# Refining a minibinder against a DUF5615 domain protein

The starting design, an 85-residue minibinder, sits against a DUF5615 domain-containing protein from the Bacteroidota/Chlorobiota group.

Target sequence: MKILFDANLSYRLVKKLAEIYPECLHVNRTGLPIPAIDRDIWDWGEKNDCIIVTNDEDFLNLSIQLGAPPKVVLLQIGNQSTTQIARILTERFEDIKALYLAEDYHVLEIF

Starting design: SEEEKRERVIYRIERILEEVKERARRGELNRELVQRYLNEVNELLNEFGIGILRIVYEDEEALEEGRKRFIRMLRRIIEILRRRQ

The predicted pose of the binder on its target:
């Protein structure tokens, strides 16, 4: 499964998570314009079979309006360091894998 | 009809929001109850074929902030459903 990190998250997550998520990438490495608009990120994620990881609630809106794919991990955990975000995504690997395989839900919200 | 279904779902989620707000005011809104309300909201949204949320909590000390975020999320779902055509 391929993780796509939204622009608001640090590109350093890619290196920190490379062993557990070897196909993860940051939106700045997609070839999309910088700054990328949310709908283009959405469409890119769909085309490339990505799970979008973001703190931007607009992706919940897109998921409700358009459905999956792509699936979304929505981080609602306040101001967290890149190290703390990487720890959370590592600890929640099985929950994210379940999201990827699920047929009955499209968004995993982490509080 | 689909319009009638939308109105019933919006009404039910609005009632859930009011219950959640009241329990939060009384200090009675814990994680388990939030998950029960979320499950009910998920069932209602499934009537539209909408993929639904699963919530996990990372921080026990942010429980009050988590309650506020859950209330905000319910409001956003209602707003999205009202604007959907």
């Amino acid at each position: 499964m391929k993780i796509l990190f939204d622009a608001n998250l640090s590109y350093r997550l890619v290196k920190k998570l490379a062993e557990i998520y070897p196909e993860c990438l940051h939106v700045n490495r997609t070839g999309l314009p910088i700054p990328a608009i949310d709908r283009d990120i959405w469409d890119w994620g769909e085309k490339n079979d990505c799970i979008i990881v973001t703190n931007d609630e607009d992706f919940l809106n897109l998921s409700i309006q358009l459905g999956a794919p792509p699936k979304v991990v929505l981080l609602q955990i306040g101001n967290q360091s890149t190290t703390q975000i990487a720890r959370i995504l590592t600890e929640r690997f099985e929950d994210i894998k379940a999201l990827y395989l699920a047929e009955d839900y499209h968004v995993l919200e982490i509080f | 009809s689909e319009e009638e279904k939308r109105e019933r779902v919006i009404y039910r989620i609005e009632r859930i929001l009011e219950e959640v707000k009241e329990r939060a005011r009384r200090g009675e809104l814990n994680r388990e109850l939030v998950q029960r309300y979320l499950n009910e909201v998920n069932e209602l949204l499934n009537e539209f074929g909408i993929g639904i949320l699963r919530i996990v909590y990372e921080d026990e000390e942010a429980l009050e902030e988590g309650r506020k975020r859950f209330i905000r999320m319910l409001r956003r779902i209602i707003e999205i459903l009202r604007r959907r055509q």

The binder's strand and the residues flanking it pair backbone to backbone with the target's final stretch, H106 to F111. Its third helix lies alongside, with R69 on the target's Q76 and F111, and I80 on the target's N61 and I64.

All structures and binding effects here are predictions, not experimental findings. Each variant is made from, and compared with, the best design so far. Mutations are always in the binder.

## 1. I55->L

Q: I55, in the binder's strand, packs against the target's F111. Would you expect I55->L to destabilise the complex?

A: No, predicted stability stays about the same, and the mutation is not kept. L55 rests on the target's D95 and L108 and makes backbone hydrogen bonds with E109 and F111, while binder E58 loses its salt bridge to the target's R92. These changes may cancel.

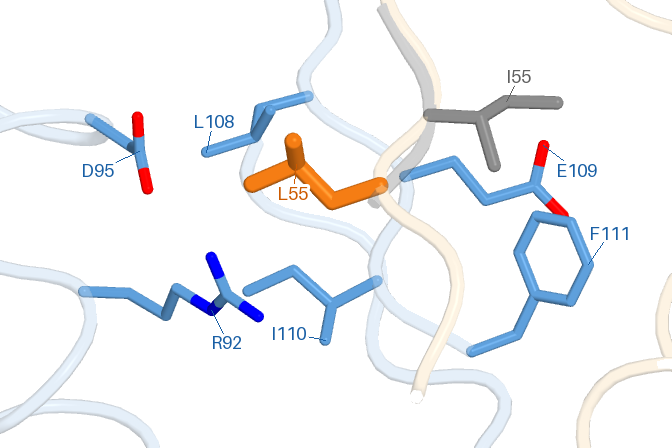
I55->L near the target's D95, L108 and F111, with the old side chain gray, the new one orange and target residues blue. Throughout, dashed lines are the polar contacts of just the one model drawn; the text goes by what most predictions agree on, which may be fewer bonds.

## 2. Y57->L

Q: Y57, in the loop after the strand, touches the target's F111 and hydrogen-bonds to R92 through its backbone. How does Y57->L alter recognition of the target?

A: Predicted recognition is essentially unchanged, so tyrosine stays. Leucine still meets F111 but loses the hydrogen bond, suggesting that neither this bond nor the ring is essential.

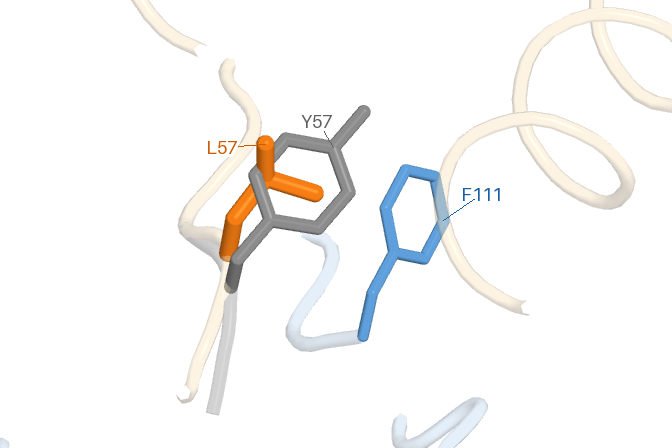
Y57->L beside the target's F111.

## 3. G51->N and R69->E

Q: G51, in the strand, grazes the target's H106. R69 lies against the target's Q76 and F111 and hydrogen-bonds to the Q76 backbone. Is G51->N with R69->E predicted to enhance affinity, reduce it or be neutral?

A: It is predicted to reduce affinity and is dropped. The variant has no reliably modelled placement. Asparagine might crowd the strand pairing, or glutamate might be repelled by the target's nearby E109, but the effects cannot be separated.

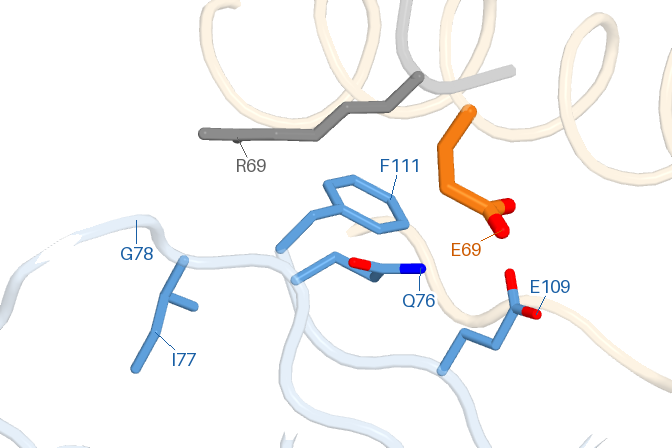
R69->E near the target's Q76, E109 and F111.

## 4. R76->N

Q: Binder R76, in the third helix, only brushes the target's D58 and N61. Would you expect R76->N to destabilise the complex?

A: No, stability likely stays about the same, and arginine is retained. Asparagine makes only faint contact with N61. In this arrangement, the position seems too loosely engaged for its charge to matter much.

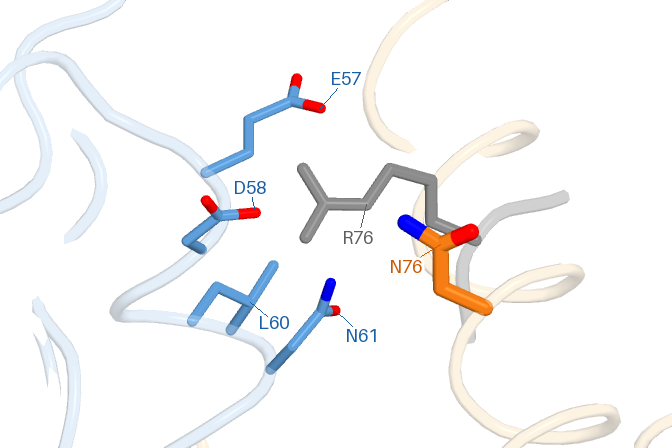
R76->N near the target's E57, D58 and N61.

## 5. G51->D and R76->V

Q: Binder G51 lightly touches the target's H106, as binder R76 does D58 and N61. How does G51->D with R76->V alter recognition?

A: Predicted recognition worsens, and the pair is discarded. Again the binding arrangement is uncertain. Both variants replacing G51 fare poorly, hinting that a side chain there hinders pairing, though neither tests it alone. Aspartate also brings negative charge near the target's E103 and D104.

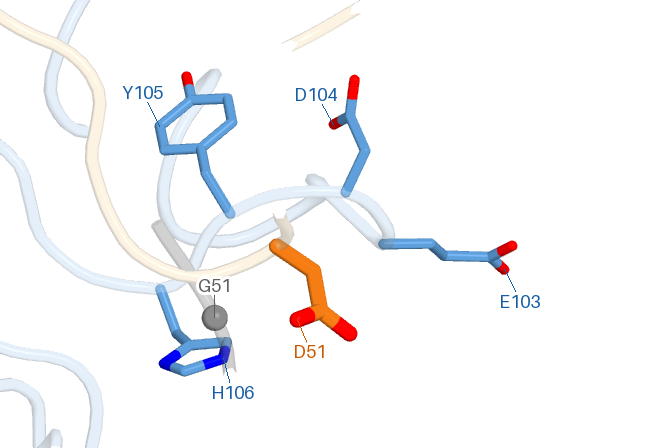
G51->D near the target's E103, D104 and H106.

## 6. I52->L

Q: I52, in the strand, rests on the target's Y105 and pairs with the H106 backbone. Is I52->L predicted to be affinity-enhancing, affinity-reducing or neutral?

A: It is predicted to be neutral and is not adopted. Leucine keeps both interactions and reaches the target's D104, while binder L53 leaves the target's L60. Similar size and hydrophobicity probably make the two residues interchangeable here.

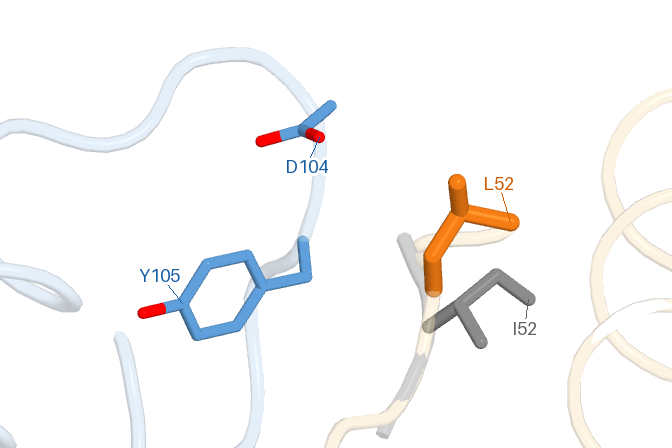
I52->L beside the target's D104 and Y105.

## 7. Y57->F

Q: Loop residue Y57 contacts the target's F111, and its backbone bonds to R92. Would you expect Y57->F, which removes the hydroxyl, to destabilise the complex?

A: No, computed stability is about the same, so the starting design remains the best design so far. Phenylalanine preserves both interactions, implying that the hydroxyl contributes little.

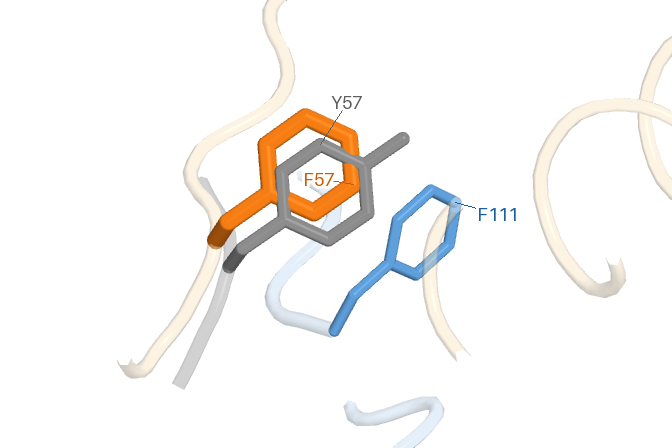
Y57->F beside the target's F111.

## 8. I80->S

Q: I80, late in the third helix, sits against the target's N61 and I64. How does I80->S alter recognition?

A: Predicted recognition improves, making this the best design so far. Serine still touches both residues and adds a hydrogen bond to N61, while binder L81 gains contact with the target's I64. A small polar side chain probably suits the asparagine's amide and lets the helices settle together.

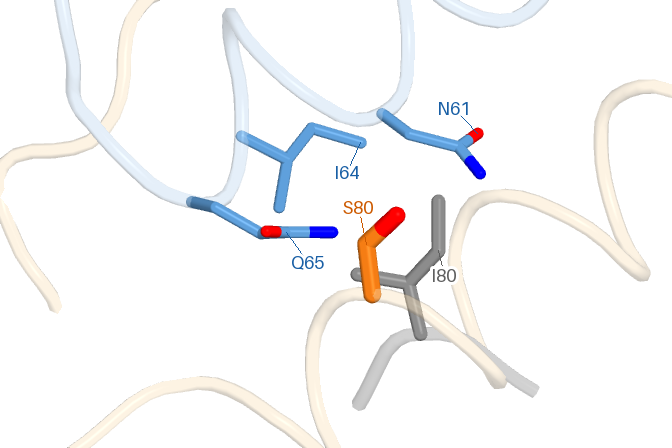
I80->S near the target's N61, I64 and Q65.

## 9. R54->I and R69->A

Q: Strand residue R54 now forms a salt bridge with the target's D95, hydrogen-bonds to Y105, lies on Y105 and L108, and pairs with the V107 and E109 backbone. Helix residue R69 touches the target's Q76 and bonds to its backbone. How would you classify the predicted effect of R54->I with R69->A on affinity?

A: It is predicted to be affinity-enhancing, and both mutations are carried forward. I54 and A69 both contact the target's F111, giving its ring nonpolar neighbours. Binder G51 now pairs with the target's H106, and binder L53 meets Y105, suggesting that the strand has slipped by one residue. This fit may outweigh the lost polar bonds, but neither mutation can be credited alone.

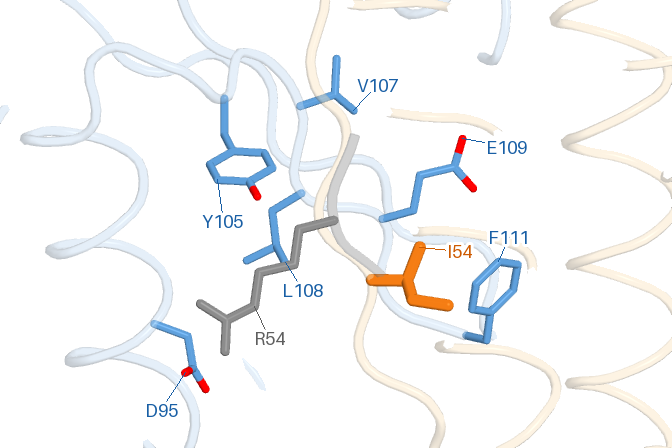
R54->I near the target's D95, Y105, L108 and F111.

## 10. Y57->S and A69->H

Q: Y57 now lies on the target's I88 and I110 and pairs with the backbone of F111, the residue that binder A69 touches. Would you expect Y57->S with A69->H to destabilise the complex?

A: No, stability likely stays about the same, and neither is kept. Serine retains only the backbone pairing. Histidine touches the target's Q76 and F111 and hydrogen-bonds to the Q76 backbone. The changes may offset each other, or both may matter little.

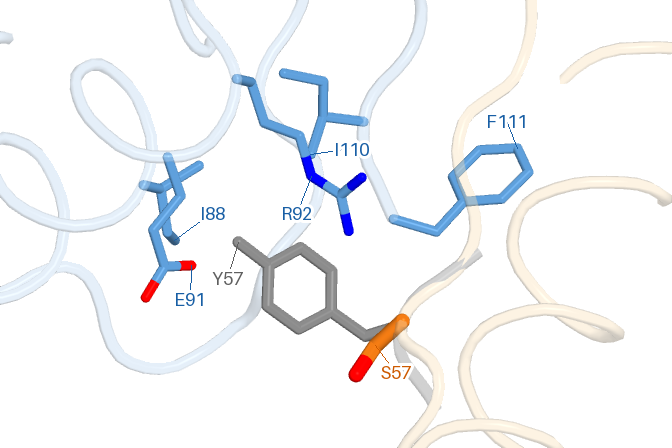
Y57->S near the target's I88, I110 and F111.

## 11. R15->E and A69->R

Q: R15, in the first helix, has no lasting target contact, while A69 rests on the target's F111. How does R15->E with A69->R alter recognition?

A: Predicted recognition worsens, so both are set aside. E15 also stays off the interface. Arginine regains its bond to the target's Q76 backbone and touches Q76, I77 and F111, so the contacts do not explain the loss. Its bulk may suit the rearranged interface poorly, or E15 may disturb the binder itself.

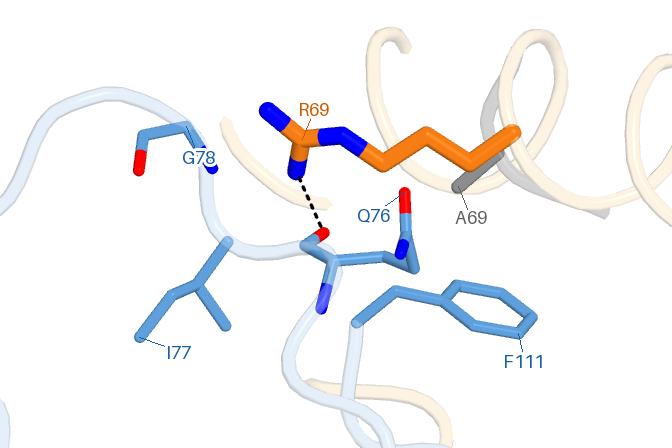
A69->R near the target's Q76, I77 and F111.

## 12. M73->F

Q: M73, in the third helix, lies against the target's E109. Is M73->F predicted to be affinity-enhancing, affinity-reducing or neutral?

A: It is predicted to be affinity-reducing, and methionine stays. Phenylalanine keeps the E109 contact and adds the target's L60 and F111. More contact need not mean a better fit: a rigid ring may be harder to accommodate than flexible methionine.

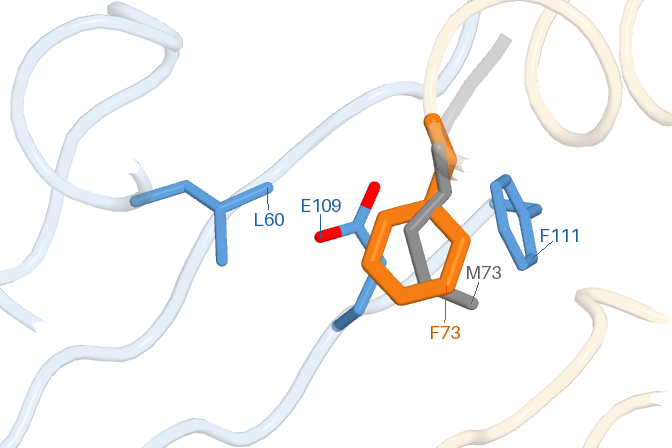
M73->F among the target's L60, E109 and F111.

## 13. Y57->G

Q: Y57 covers the target's I88 and I110 and pairs with the F111 backbone. Would you expect Y57->G to destabilise the complex?

A: No, the complex is likely stabilised, giving a new best design so far. Glycine only skims F111. Elsewhere, binder G51 gains a hydrogen bond to the target's H106, S80 bonds to the N61 backbone, and binder R84 meets Q65, though binder R72 loses its bond to Q76. Since earlier variants with leucine, phenylalanine or serine here brought no gain, glycine's backbone freedom may be what helps.

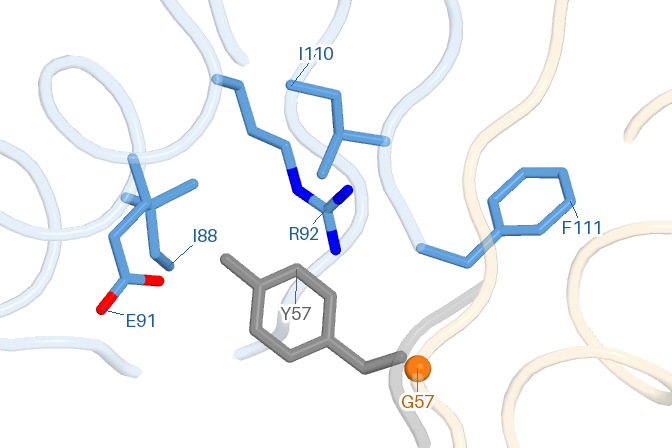
Y57->G near the target's I88, I110 and F111.

## 14. G66->K

Q: G66, in the third helix, makes only glancing contact with the target's F111. How does G66->K alter recognition?

A: Predicted recognition worsens sharply, and glycine is kept. Lysine presses on F111, while binder V56 loses its contact with that residue. A long, charged side chain probably intrudes on the nonpolar pocket around the ring.

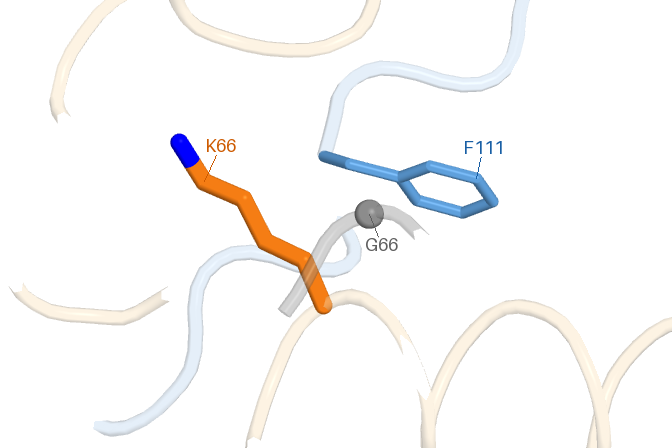
G66->K beside the target's F111.

## 15. V56->I, R83->Q and R84->L

Q: Strand residue V56 touches the target's F111. R83, ending the third helix, brushes the target's N61 and Q65. R84, just beyond, lies on the target's I64 and Q65 and bonds to the I64 backbone. How would you classify the predicted effect of V56->I, R83->Q and R84->L on affinity?

A: The combination is predicted to be affinity-enhancing and becomes the best design so far. I56 stays on F111, Q83 remains peripheral, and L84 rests on Q65. Binder R76 gains a salt bridge with the target's D58, and S80 shifts its bond from the N61 backbone to the side chain. Fuller packing on F111 or a resettled helix could be responsible, but no mutation is isolated.

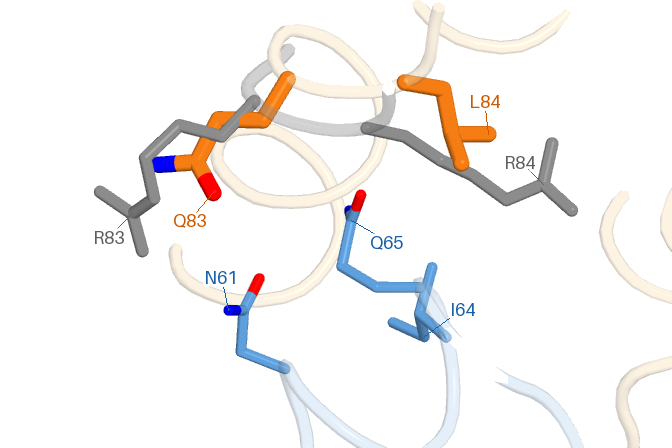
R83->Q and R84->L near the target's N61, I64 and Q65.

## 16. L53->A, I55->L and M73->S

Q: In the strand, L53 packs against the target's Y105 and L108, and I55 against R92, D95, L108 and I110; both also pair through the backbone. Helix residue M73 touches the target's E109. Would you expect L53->A, I55->L and M73->S to destabilise the complex?

A: Yes, the complex is likely much less stable, and all three are dropped. Backbone pairing survives and L55 keeps isoleucine's contacts, but A53 no longer reaches L108. S73 hydrogen-bonds to E109 in place of packing. Since I55->L was neutral in the starting design, lost nonpolar bulk at 53 and 73 is the likelier cause, though the blame cannot be divided.

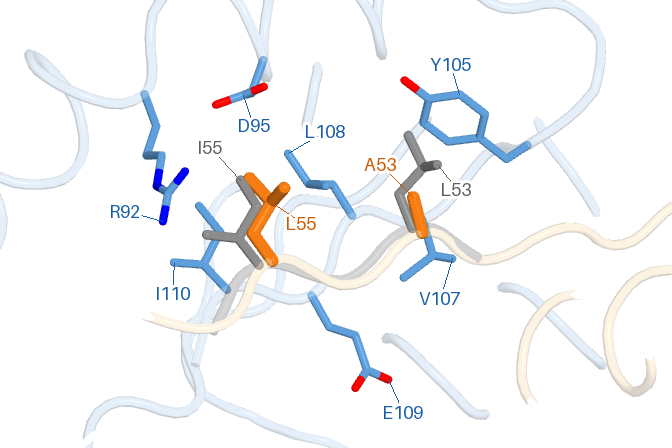
L53->A and I55->L near the target's Y105, L108 and I110.

## What the target wants

The best design overall is variant 15, carrying R54->I, V56->I, Y57->G, R69->A, I80->S, R83->Q and R84->L. It is predicted to bind far better than the starting design, with a confidently modelled interface.

Final design: SEEEKRERVIYRIERILEEVKERARRGELNRELVQRYLNEVNELLNEFGIGILIIIGEDEEALEEGRKAFIRMLRRIIESLRQLQ

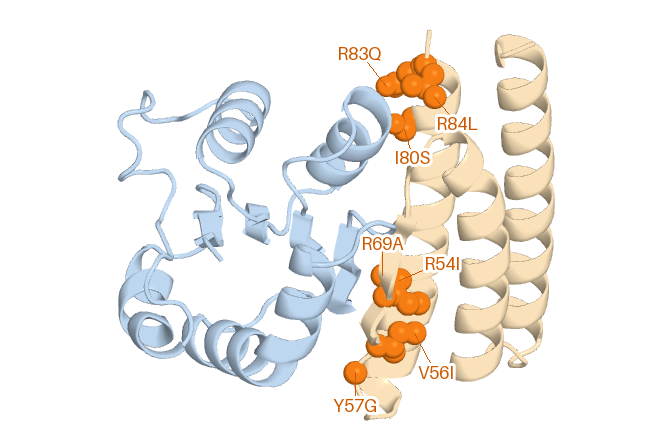
The final complex, with the target pale blue, the binder pale orange and side chains that differ from the start as orange spheres.

The predictions favor a binder strand that pairs with the target's H106 to F111 through G51, L53 and I55. Full-sized aliphatic side chains at 53 and 55 cover the target's L108 and its neighbours, and glycine is preferred at 57. The target's F111 suits nonpolar surroundings, supplied by binder I54, I56, A69 and F70, with glycine leaving room at 66.

Along the helix, the predictions favor methionine at 73 and a small hydrogen-bonding residue at 80, facing the target's N61 and Q65. Binder R72 and R76 complement the target's acidic E57 and D58, although R76 was replaceable in the starting design.

They disfavor lysine at 66 and phenylalanine at 73. Less certainly, because these come only in combinations, they argue against replacing G51, putting a charge at 69, or shrinking 53 and 73.